# Editing a nanobody against a pectinesterase inhibitor domain

The target is a pectinesterase inhibitor domain-containing protein from Brassicales.

Target sequence: MSSSITVSLIFFLLSLGSTSSLPSKRSGYVQNACSVTHYQNLCVQSLAPFSSVAKNSPSKWARAGVSVAISDNKDVLRSLLRMRRSAFGKRDRVALSDCRELLQDSLDNLHKSLAVLRTLRAGEFQEQMSDLATWLSTALTDKDTCLDGFEKTSAKSAMVRMIRRRVTTSMYMSSISLALLNKLAANGL

Starting nanobody, numbered sequentially rather than by an antibody scheme: QVQLQESGGGLVQAGGSLRLSCAASGRTKSIFYMGWFRQAPGKEREFVATVDKYGGGTVYADFVKGRFTLSRDNAKNMVYLQMNSLKPEDTAVYYCGASSKFDDGITPGYYDYWGQGTQVTVSS

The two are predicted to dock like this:
């Protein structure tokens, strides 16, 4: 049952003879990477596919986080754009319009972030980390602002509940990305 | 500004239960994390449990081991800590904290607002 140092694993041994080397079995690469965020379960579920590539690299984990955040943001924005404004009360129509703009701004900031994460330079690193922190924080704040625009009494609307759920998950992906960035900044290039 | 008021502390025998409540008032819309910390005499304040504004990702300190349950009611601006299977080592002043920051939610230094604390004493 003992294992060797191959450790980026699926947590489970095969019972074929004695096996699994992805060893030591207490944390895999993705679990270690996600230890820095408040949203560990979402982080692990969303970023597990990147384990074999990112391993122990903070820069690769930050890129993975932002990439997944972009994909999710696009899906949420597409959903908001397909909603019919006539299905909403007057105040919530304004909130929907604001959310569409805020999620577009969030997406723009995530795209800028990914571009910089692909081109990290030792001589520019401190400035790059500062820009990235600003952009990822803005992406997060945009989604918080979107959610704040809906009436509290609209929580009974199935459409508004769906918006809140989707945008909240998207906000969490931005928060995960910011936590992974902060780990990169602390680690250095 | 945000004000926090704890209640529900007291004396209980080991194995017993208490429910702590924290009421937030003031500019509560800015609060992102609400949580509980505790401080035993001569020790530093330590994290117990926290939850974000949207109910996501409730996080507990490892020593909790399933004994405590945190819940948040945004309509009432309340957070509750149900503490079961209490042990003498749980004896401490329990503080409610609130943070407007998006950081990790578990580091005391990121919390902007604190209540006065409520004493929990667990006798053998």
């Amino acid at each position: 049952m003992s294992s060797s140092i191959t450790v980026s694993l699926i947590f489970f041994l095969l019972s074929l003879g004695s096996t699994s080397s992805l060893p030591s079995k207490r944390s895999g690469y993705v679990q270690n990477a996600c230890s820095v965020t408040h949203y560990q379960n979402l982080c692990v579920q969303s970023l597990a596919p990147f384990s074999s590539v990112a391993k122990n690299s903070p820069s690769k984990w930050a890129r993975a986080g932002v990439s997944v955040a972009i994909s999710d943001n696009k899906d949420v924005l597409r959903s908001l754009l397909r909603m019919r404004r006539s299905a909403f009360g007057k105040r919530d129509r304004v909130a929907l319009s604001d959310c569409r703009e805020l999620l577009q701004d969030s997406l723009d900031n995530l795209h800028k972030s990914l571009a910089v994460l692909r081109t990290l330079r030792a001589g520019e690193f401190q400035e790059q980390m500062s820009d990235l922190a600003t952009w990822l924080s803005t992406a997060l704040t945009d989604k918080d602002t979107c959610l704040d625009g809906f009436e509290k009494t609209s929580a009974k609307s199935a459409m508004v509940r769906m918006i809140r759920r989707r945008v909240t998950t998207s906000m969490y992906m931005s928060s995960i990305s910011l936590a992974l960035l902060n780990k990169l900044a602390a680690n250095g290039l | 500004q945000v004000q926090l008021q704890e209640s529900g502390g007291g004396l209980v025998q080991a194995g017993g239960s208490l429910r702590l409540s924290c009421a937030a008032s003031g500019r509560t819309k800015s609060i992102f994390y609400m949580g509980w910390f505790r401080q035993a005499p001569g020790k530093e304040r330590e994290f117990v449990a926290t939850v974000d504004k949207y109910g996501g990702g409730t996080v507990y300190a490892d020593f909790v081991k399933g004994r405590f349950t945190l819940s948040r009611d945004n309509a009432k601006n309340m957070v509750y800590l149900q503490m079961n299977s209490l042990k003498p080592e749980d004896t401490a002043v329990y503080y409610c904290g609130a943070s407007s920051k998006f950081d990790d939610g578990i580091t005391p230094g990121y919390y902007d607002y604190w209540g006065q604390g409520t004493q929990v004493t667990v006798s053998s």

All structures and binding outcomes here are computed predictions, untested by experiment.

## CDR1, CDR2 and the target's helices

Problem: Trial 1 makes F32L/G56V in the nanobody's CDR1 and CDR2. How does it compare with the start?

Solution: Predicted binding is weaker, so the starting design remains the current lead. There, F32 rests against target M171 and the G56 backbone hydrogen-bonds to target Y172. Branched valine may fit poorly in glycine's place, but the variant has no reliable pose to confirm this.

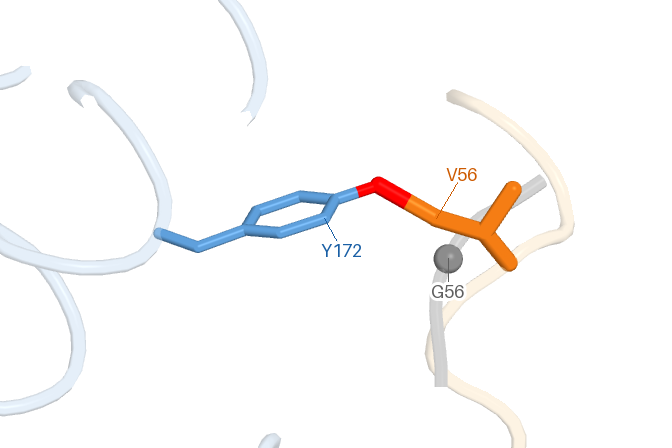
G56V beside target Y172, with the old side chain gray, the new one orange and target residues blue. Throughout, dashed lines are the polar contacts of just the one model drawn; only those that persist from model to model count as bonds in the text.

Problem: Trial 2 tries Y54R/D104T, in CDR2 and CDR3. What happens?

Solution: The pair is predicted to strengthen binding and becomes the current lead. Y54 offers target D144 a hydrogen bond, whereas R54 forms salt bridges with both D144 and D148 and still lies against L147 and M171. Positive charge plausibly suits this acidic patch, although target R164 is close and binder K53 loses its bridge to D148. T104 only grazes target V36, giving up the backbone bond from D104 to target H38, while binder F102, D103 and I106 gain contacts.

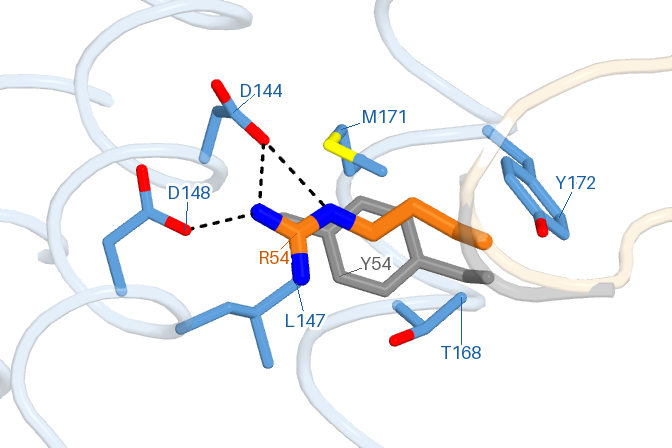
Y54R among target D144, L147, D148 and M171.

## CDR3 and its CDR2 neighbors

Problem: What does T107S/Y111F, both in CDR3, do in trial 3?

Solution: It comes out far ahead in the prediction and takes over as the current lead. Neither T107 nor Y111 touches the target consistently; afterward, S107 still does not, and F111 just brushes target H38. Elsewhere, binder K101 settles against target L140, T141 and D144, while F102 lets go of target L140 and S175. The edited residues' contacts do not explain the gain, which may come from a rearranged loop.

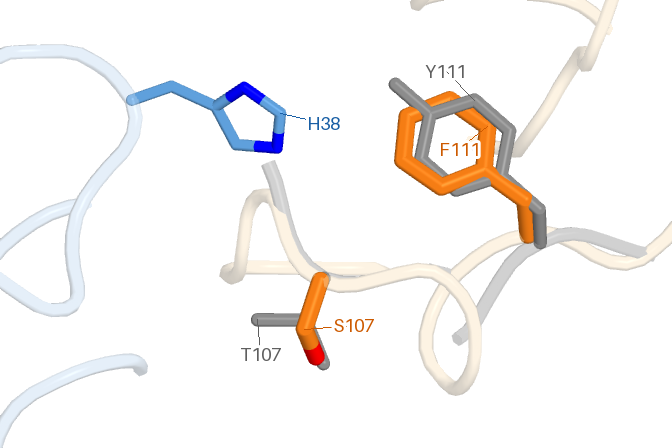
Y111F and T107S with target H38, the old binder overlaid on the new pose.

Problem: Trial 4 places D52Y/G56S in CDR2. How does it rank?

Solution: It ranks far lower and is dropped. In the current lead, D52 hydrogen-bonds to target Y39 and Y172, and the G56 backbone also bonds to Y172. A bulky ring could disrupt this network, though the variant's placement is too uncertain to tell.

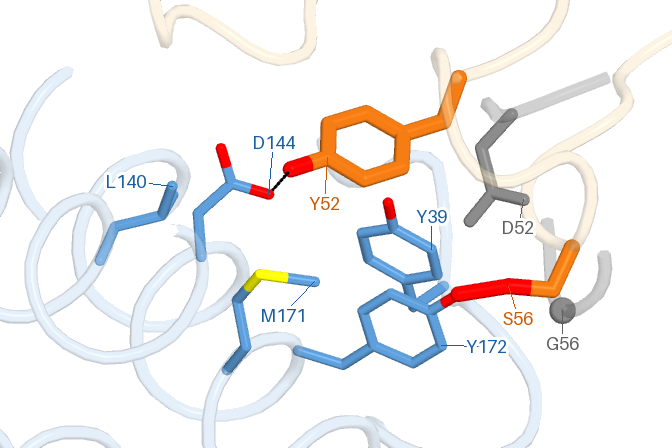
D52Y and G56S near target Y39 and Y172.

Problem: Trial 5 combines R54Y in CDR2 with K101G in CDR3. What is the effect?

Solution: Predicted binding is much weaker, and the current lead stays. Y54 keeps a hydrogen bond to target D144 but cannot replace arginine's salt bridges to D144, D148 and E151. G101 loses lysine's own bridge to D144 and its packing along target L140, T141 and M171. Binder K53 picks up D144 and D148, apparently too little to offset removing two positive side chains.

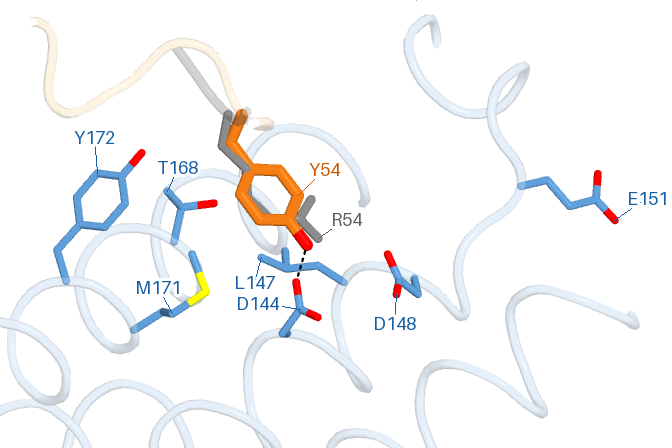
R54Y beside target D144, L147, D148 and E151.

Problem: How does Y33L/T104F, in CDR1 and CDR3, fare in trial 6?

Solution: It falls far behind in the prediction and is discarded. L33 still touches target H38 but loses tyrosine's packing and hydrogen bond with target Y39. T104, which in the current lead nestles against target L178 and A179 and bonds to N182, gives way to a ring lying against Y39, L140 and S175. The pose shifts, and binder K101 loses packing contacts. Both edits remove a bonding hydroxyl, so either could be responsible.

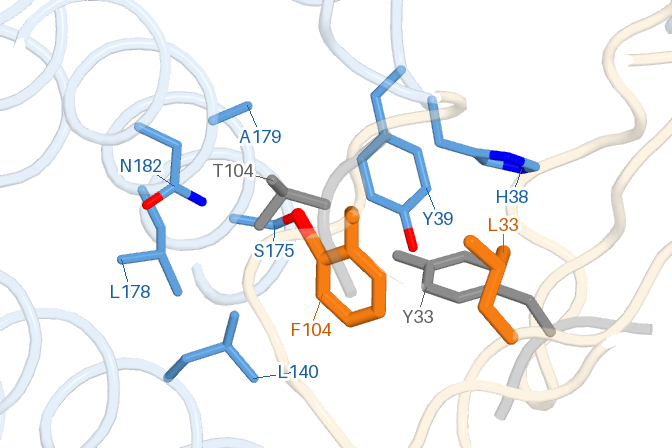
T104F and Y33L with target H38, Y39, L178, A179 and N182.

Problem: Trial 7 introduces F102D/G105N in CDR3. Does the ranking change?

Solution: The design ranks higher and is now the current lead. Where F102 only leans on target S137, D102 hydrogen-bonds to it. G105 has a backbone bond to target H38; N105 instead rests on target A179 and bonds to its backbone and to N182. Binder Y33 and T50 gain bonds to target S175 and H38, respectively. These polar matches seem to outweigh the loss of binder K101's salt bridge to D144.

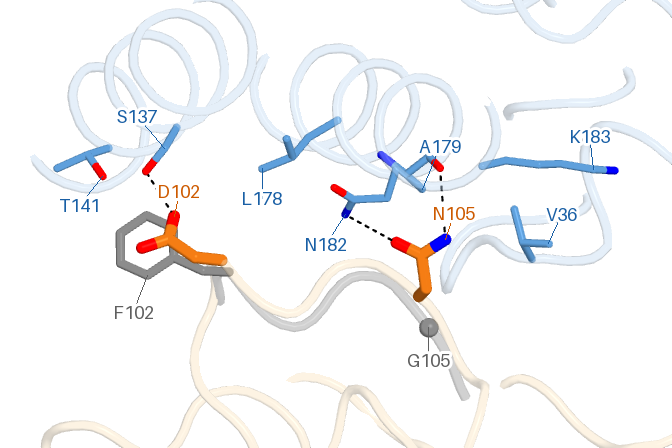
G105N and F102D with target S137, A179 and N182.

## The target surface around A179 and N182

Problem: Trial 8 pairs T58A in CDR2 with T104F in CDR3. What follows?

Solution: The pair is predicted to destabilize the complex severely and is rejected. T58 has no lasting target contact, but T104 fits against target S175, L178 and A179, bonding to the A179 backbone and N182. No dependable pose emerges. Together with trial 6, this suggests that phenylalanine is too large or too nonpolar here.

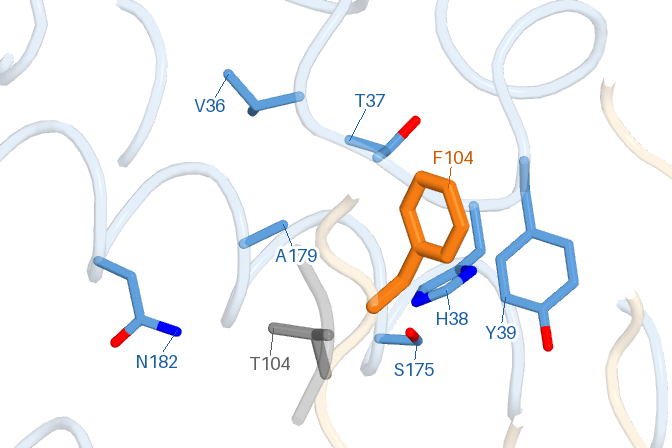
T104F near target S175, A179 and N182, overlaid on the earlier design's pose.

Problem: What comes of T58Q/N105V, in CDR2 and CDR3, in trial 9?

Solution: Predicted binding is weaker, so neither edit is kept. Q58, like T58, makes no consistent target contact. V105 preserves the packing on target A179, but its hydrocarbon side chain cannot make asparagine's hydrogen bonds to A179 and N182. That loss is a likely cause, along with lost backbone bonds from binder G56 and D103.

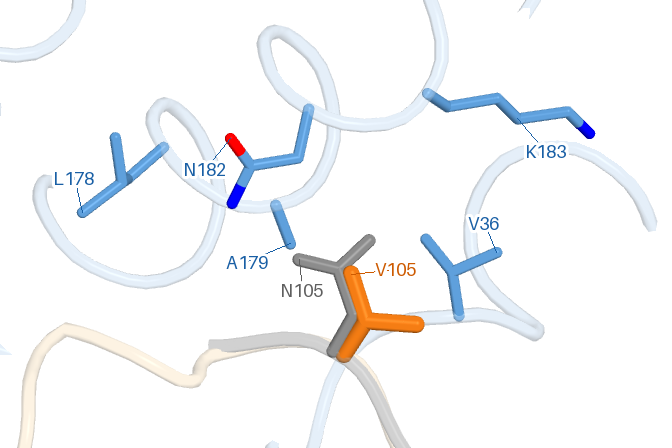
N105V beside target A179 and N182.

Problem: Trial 10 makes T58S in CDR2 and Y110N in CDR3. Where does it land?

Solution: It ranks far below the current lead and is set aside. T58S trims a residue with no regular target contact, while Y110N removes a ring that lies against target N182. The ring may support this edge of the interface, but the variant cannot be placed with confidence.

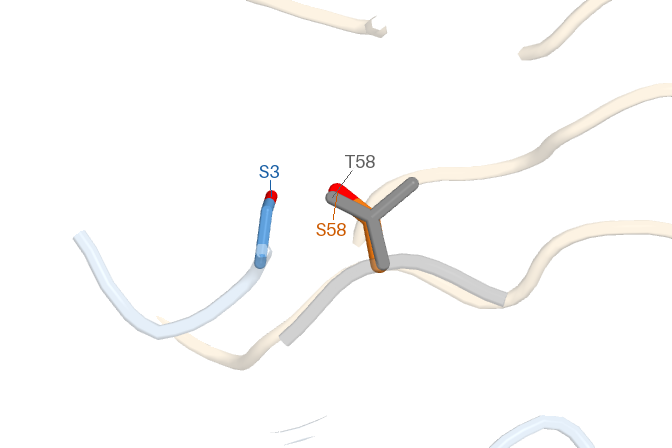
T58S with target S3, overlaid on the earlier design's pose.

## The acidic patch and the loop around H38

Problem: Trial 11 tests F32S/R54M, in CDR1 and CDR2. What does the prediction say?

Solution: Predicted binding is far weaker, and the edits are dropped. Serine lacks the broad surface that F32 lays on target M171. Methionine is long like arginine but uncharged, so it cannot form salt bridges with target D144 and D148. Both explanations are inferences, since the variant's pose is unresolved.

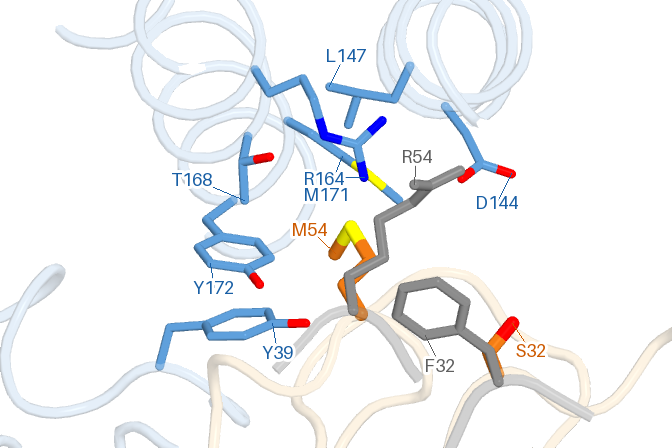
R54M and F32S near target D144, L147 and M171, overlaid on the earlier design's pose.

Problem: How does N105S/I106R in CDR3 perform in trial 12?

Solution: It is predicted to weaken binding greatly, leaving the current lead in place. S105 bonds to target H38 instead of A179 and N182. I106 lies against target V36 and H38 and pairs backbones with V36; R106 trades all this for a bond to the target S35 backbone. The pose moves, and binder T50 loses H38. A long, charged side chain seems a poor substitute for compact hydrophobic packing.

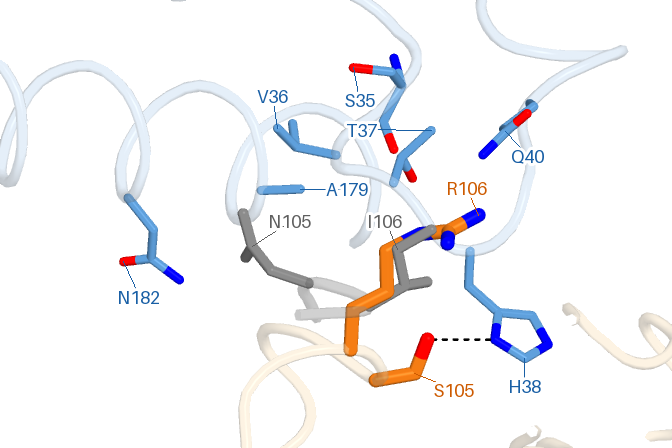
I106R and N105S with target S35, V36, H38, A179 and N182.

Problem: Trial 13 puts T50W/T58S into CDR2. What results?

Solution: The variant comes out far behind in the prediction and is not kept. T50 both touches and hydrogen-bonds to target H38, whereas T58 has no persistent partner. Tryptophan may crowd the histidine, although there is no trustworthy pose to show it.

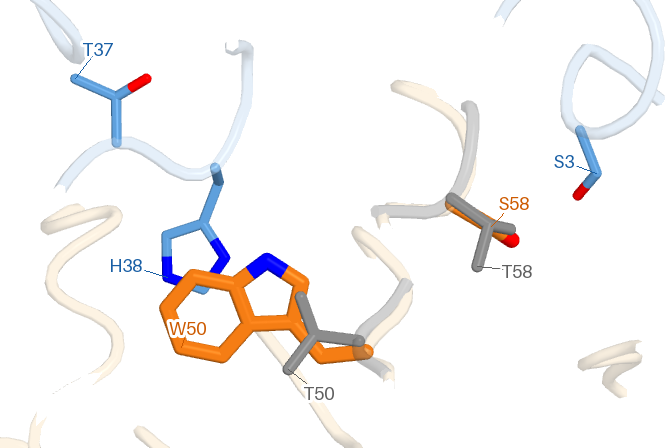
T50W and T58S with target T37 and H38, overlaid on the earlier design's pose.

## CDR2 and the target's Y39, D144 and Y172

Problem: What is the effect of D52P/R54Y in CDR2, in trial 14?

Solution: Predicted binding drops sharply, and the current lead stands. Proline cannot reproduce the side-chain bonds from D52 to target Y39 and Y172, and it constrains the backbone. Tyrosine removes the charge facing target D144 and D148. Either might matter, and no convincing pose is found.

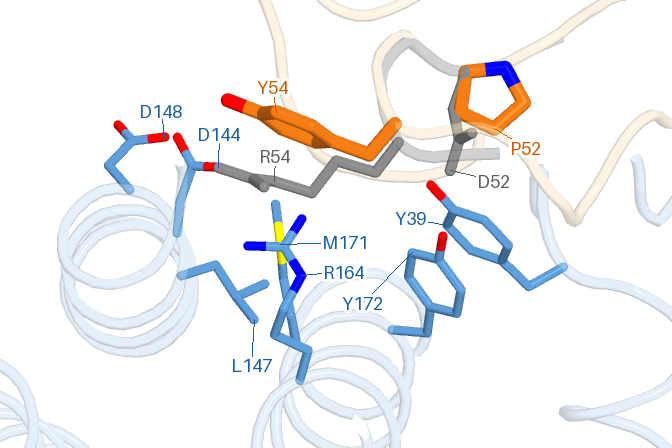
R54Y and D52P near target Y39, D144, D148 and Y172, overlaid on the earlier design's pose.

Problem: Trial 15 tries D52F/G56S, also in CDR2. How does it compare?

Solution: It ranks much lower and is discarded, with its placement uncertain. Phenylalanine offers no side-chain hydrogen bond to target Y39 or Y172, and serine may disturb the backbone bond from G56 to Y172. Trial 4 also includes G56S, so the cost of a ring at position 52 cannot be separated from that of losing glycine.

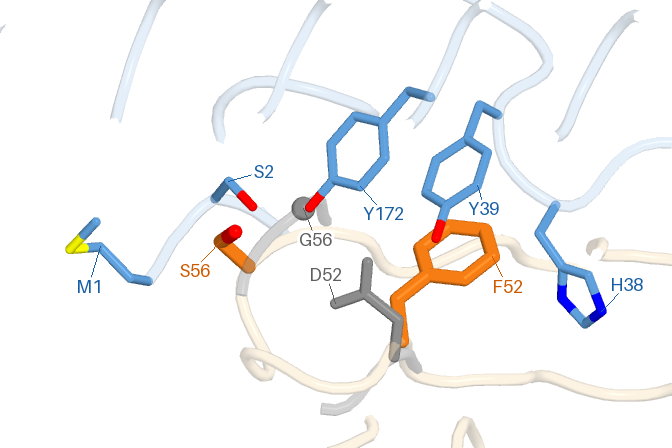
D52F and G56S near target Y39 and Y172, overlaid on the earlier design's pose.

Problem: Trial 16 shortens side chains in CDR2 and CDR3 with R54G/D102S. What happens?

Solution: Predicted binding is weaker, and both edits are left behind. G54 gives up arginine's contacts with target D144, L147 and D148. S102 loses the bond to target S137 and only skims L178. Binder K101 regains a salt bridge to D144, perhaps softening the loss, but F32, Y33 and T50 each lose a contact.

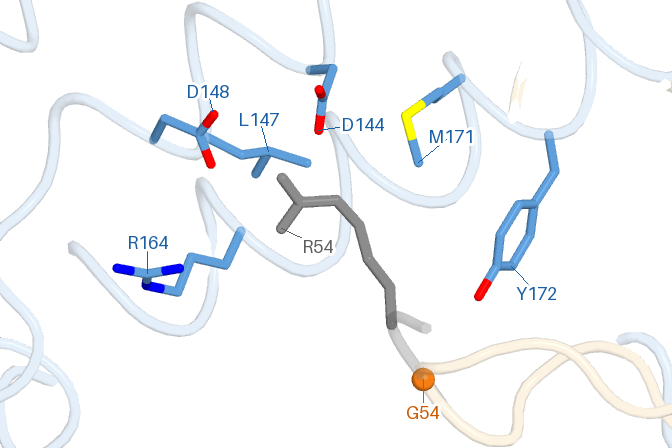
R54G beside target D144, L147 and D148.

## CDR3 and the ends of CDR2

Problem: How does K101G/N105E in CDR3 fare in trial 17?

Solution: It is predicted to destabilize the complex greatly and is rejected. Glycine removes the side chain that K101 stretches along target L140, T141 and D144. Glutamate is longer than asparagine and cannot donate a hydrogen bond to the target A179 backbone. With no reliable pose, these remain possible causes.

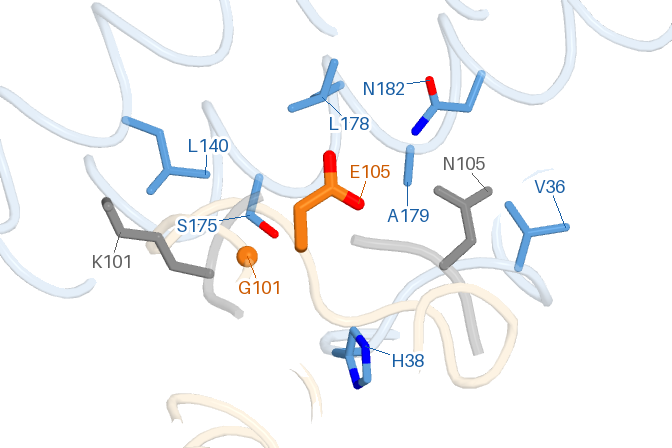
N105E and K101G near target L140, A179 and N182, overlaid on the earlier design's pose.

Problem: Trial 18 makes T50Y/T58D in CDR2. How does it rank?

Solution: It ranks far lower, so the current lead is retained. Tyrosine replaces the small threonine that bonds to target H38, and aspartate adds charge at a position with no stable contact. The pose is again uncertain. As in trial 13, a ring at position 50 may not fit, but both trials also edit T58.

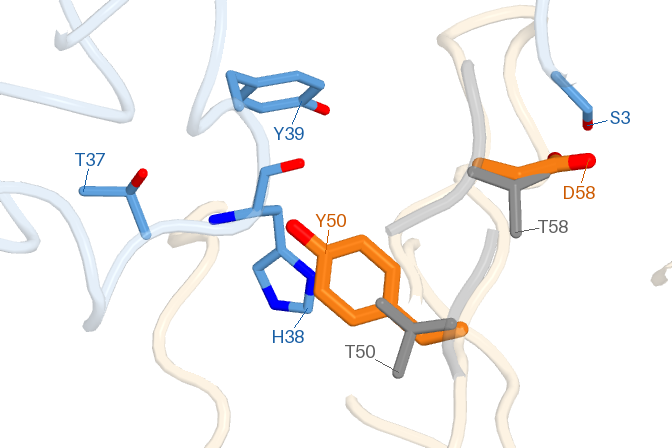
T50Y and T58D near target H38 and Y39, overlaid on the earlier design's pose.

## The interface as a whole

The best design comes from trial 7 and carries Y54R/F102D/D104T/G105N/T107S/Y111F. Its predicted binding is far stronger than the start's, and its interface is modelled with confidence.

Its sequence: QVQLQESGGGLVQAGGSLRLSCAASGRTKSIFYMGWFRQAPGKEREFVATVDKRGGGTVYADFVKGRFTLSRDNAKNMVYLQMNSLKPEDTAVYYCGASSKDDTNISPGYFDYWGQGTQVTVSS

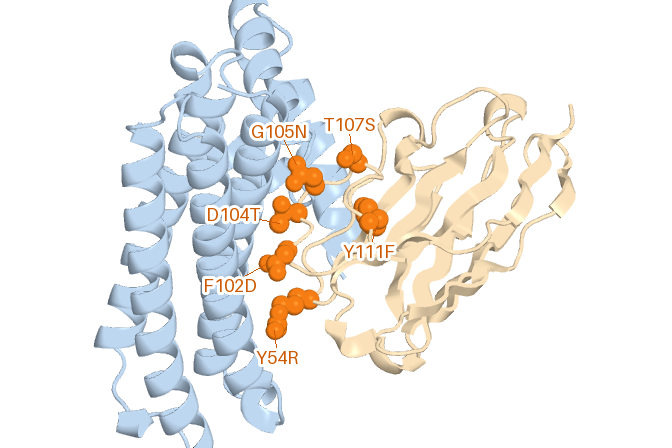
The whole complex, with the target pale blue, the binder pale orange and side chains that differ from the start as orange spheres.

Edits always come in pairs, so each position's preference is an inference. On the target's helices, the predictions favor positive R54 facing D144 and D148, long K101 along L140 and T141, and aromatic F32 on M171. They favor compact polar side chains in CDR3, with D102 bonding to target S137, and T104 and N105 to A179 and N182, where binder Y110 adds packing.

Around target V36, H38, Y39 and Y172, they favor small hydrogen-bonding T50 and D52, glycine at 56, the ring and hydroxyl of Y33, and hydrophobic I106. S107 and F111 arrive together with a large predicted gain despite little direct contact.

The predictions argue against rings at binder positions 50, 52 and 104, removing the positive side chains at 54 and 101, and replacing N105 or I106 with residues that give up their hydrogen bonds or packing.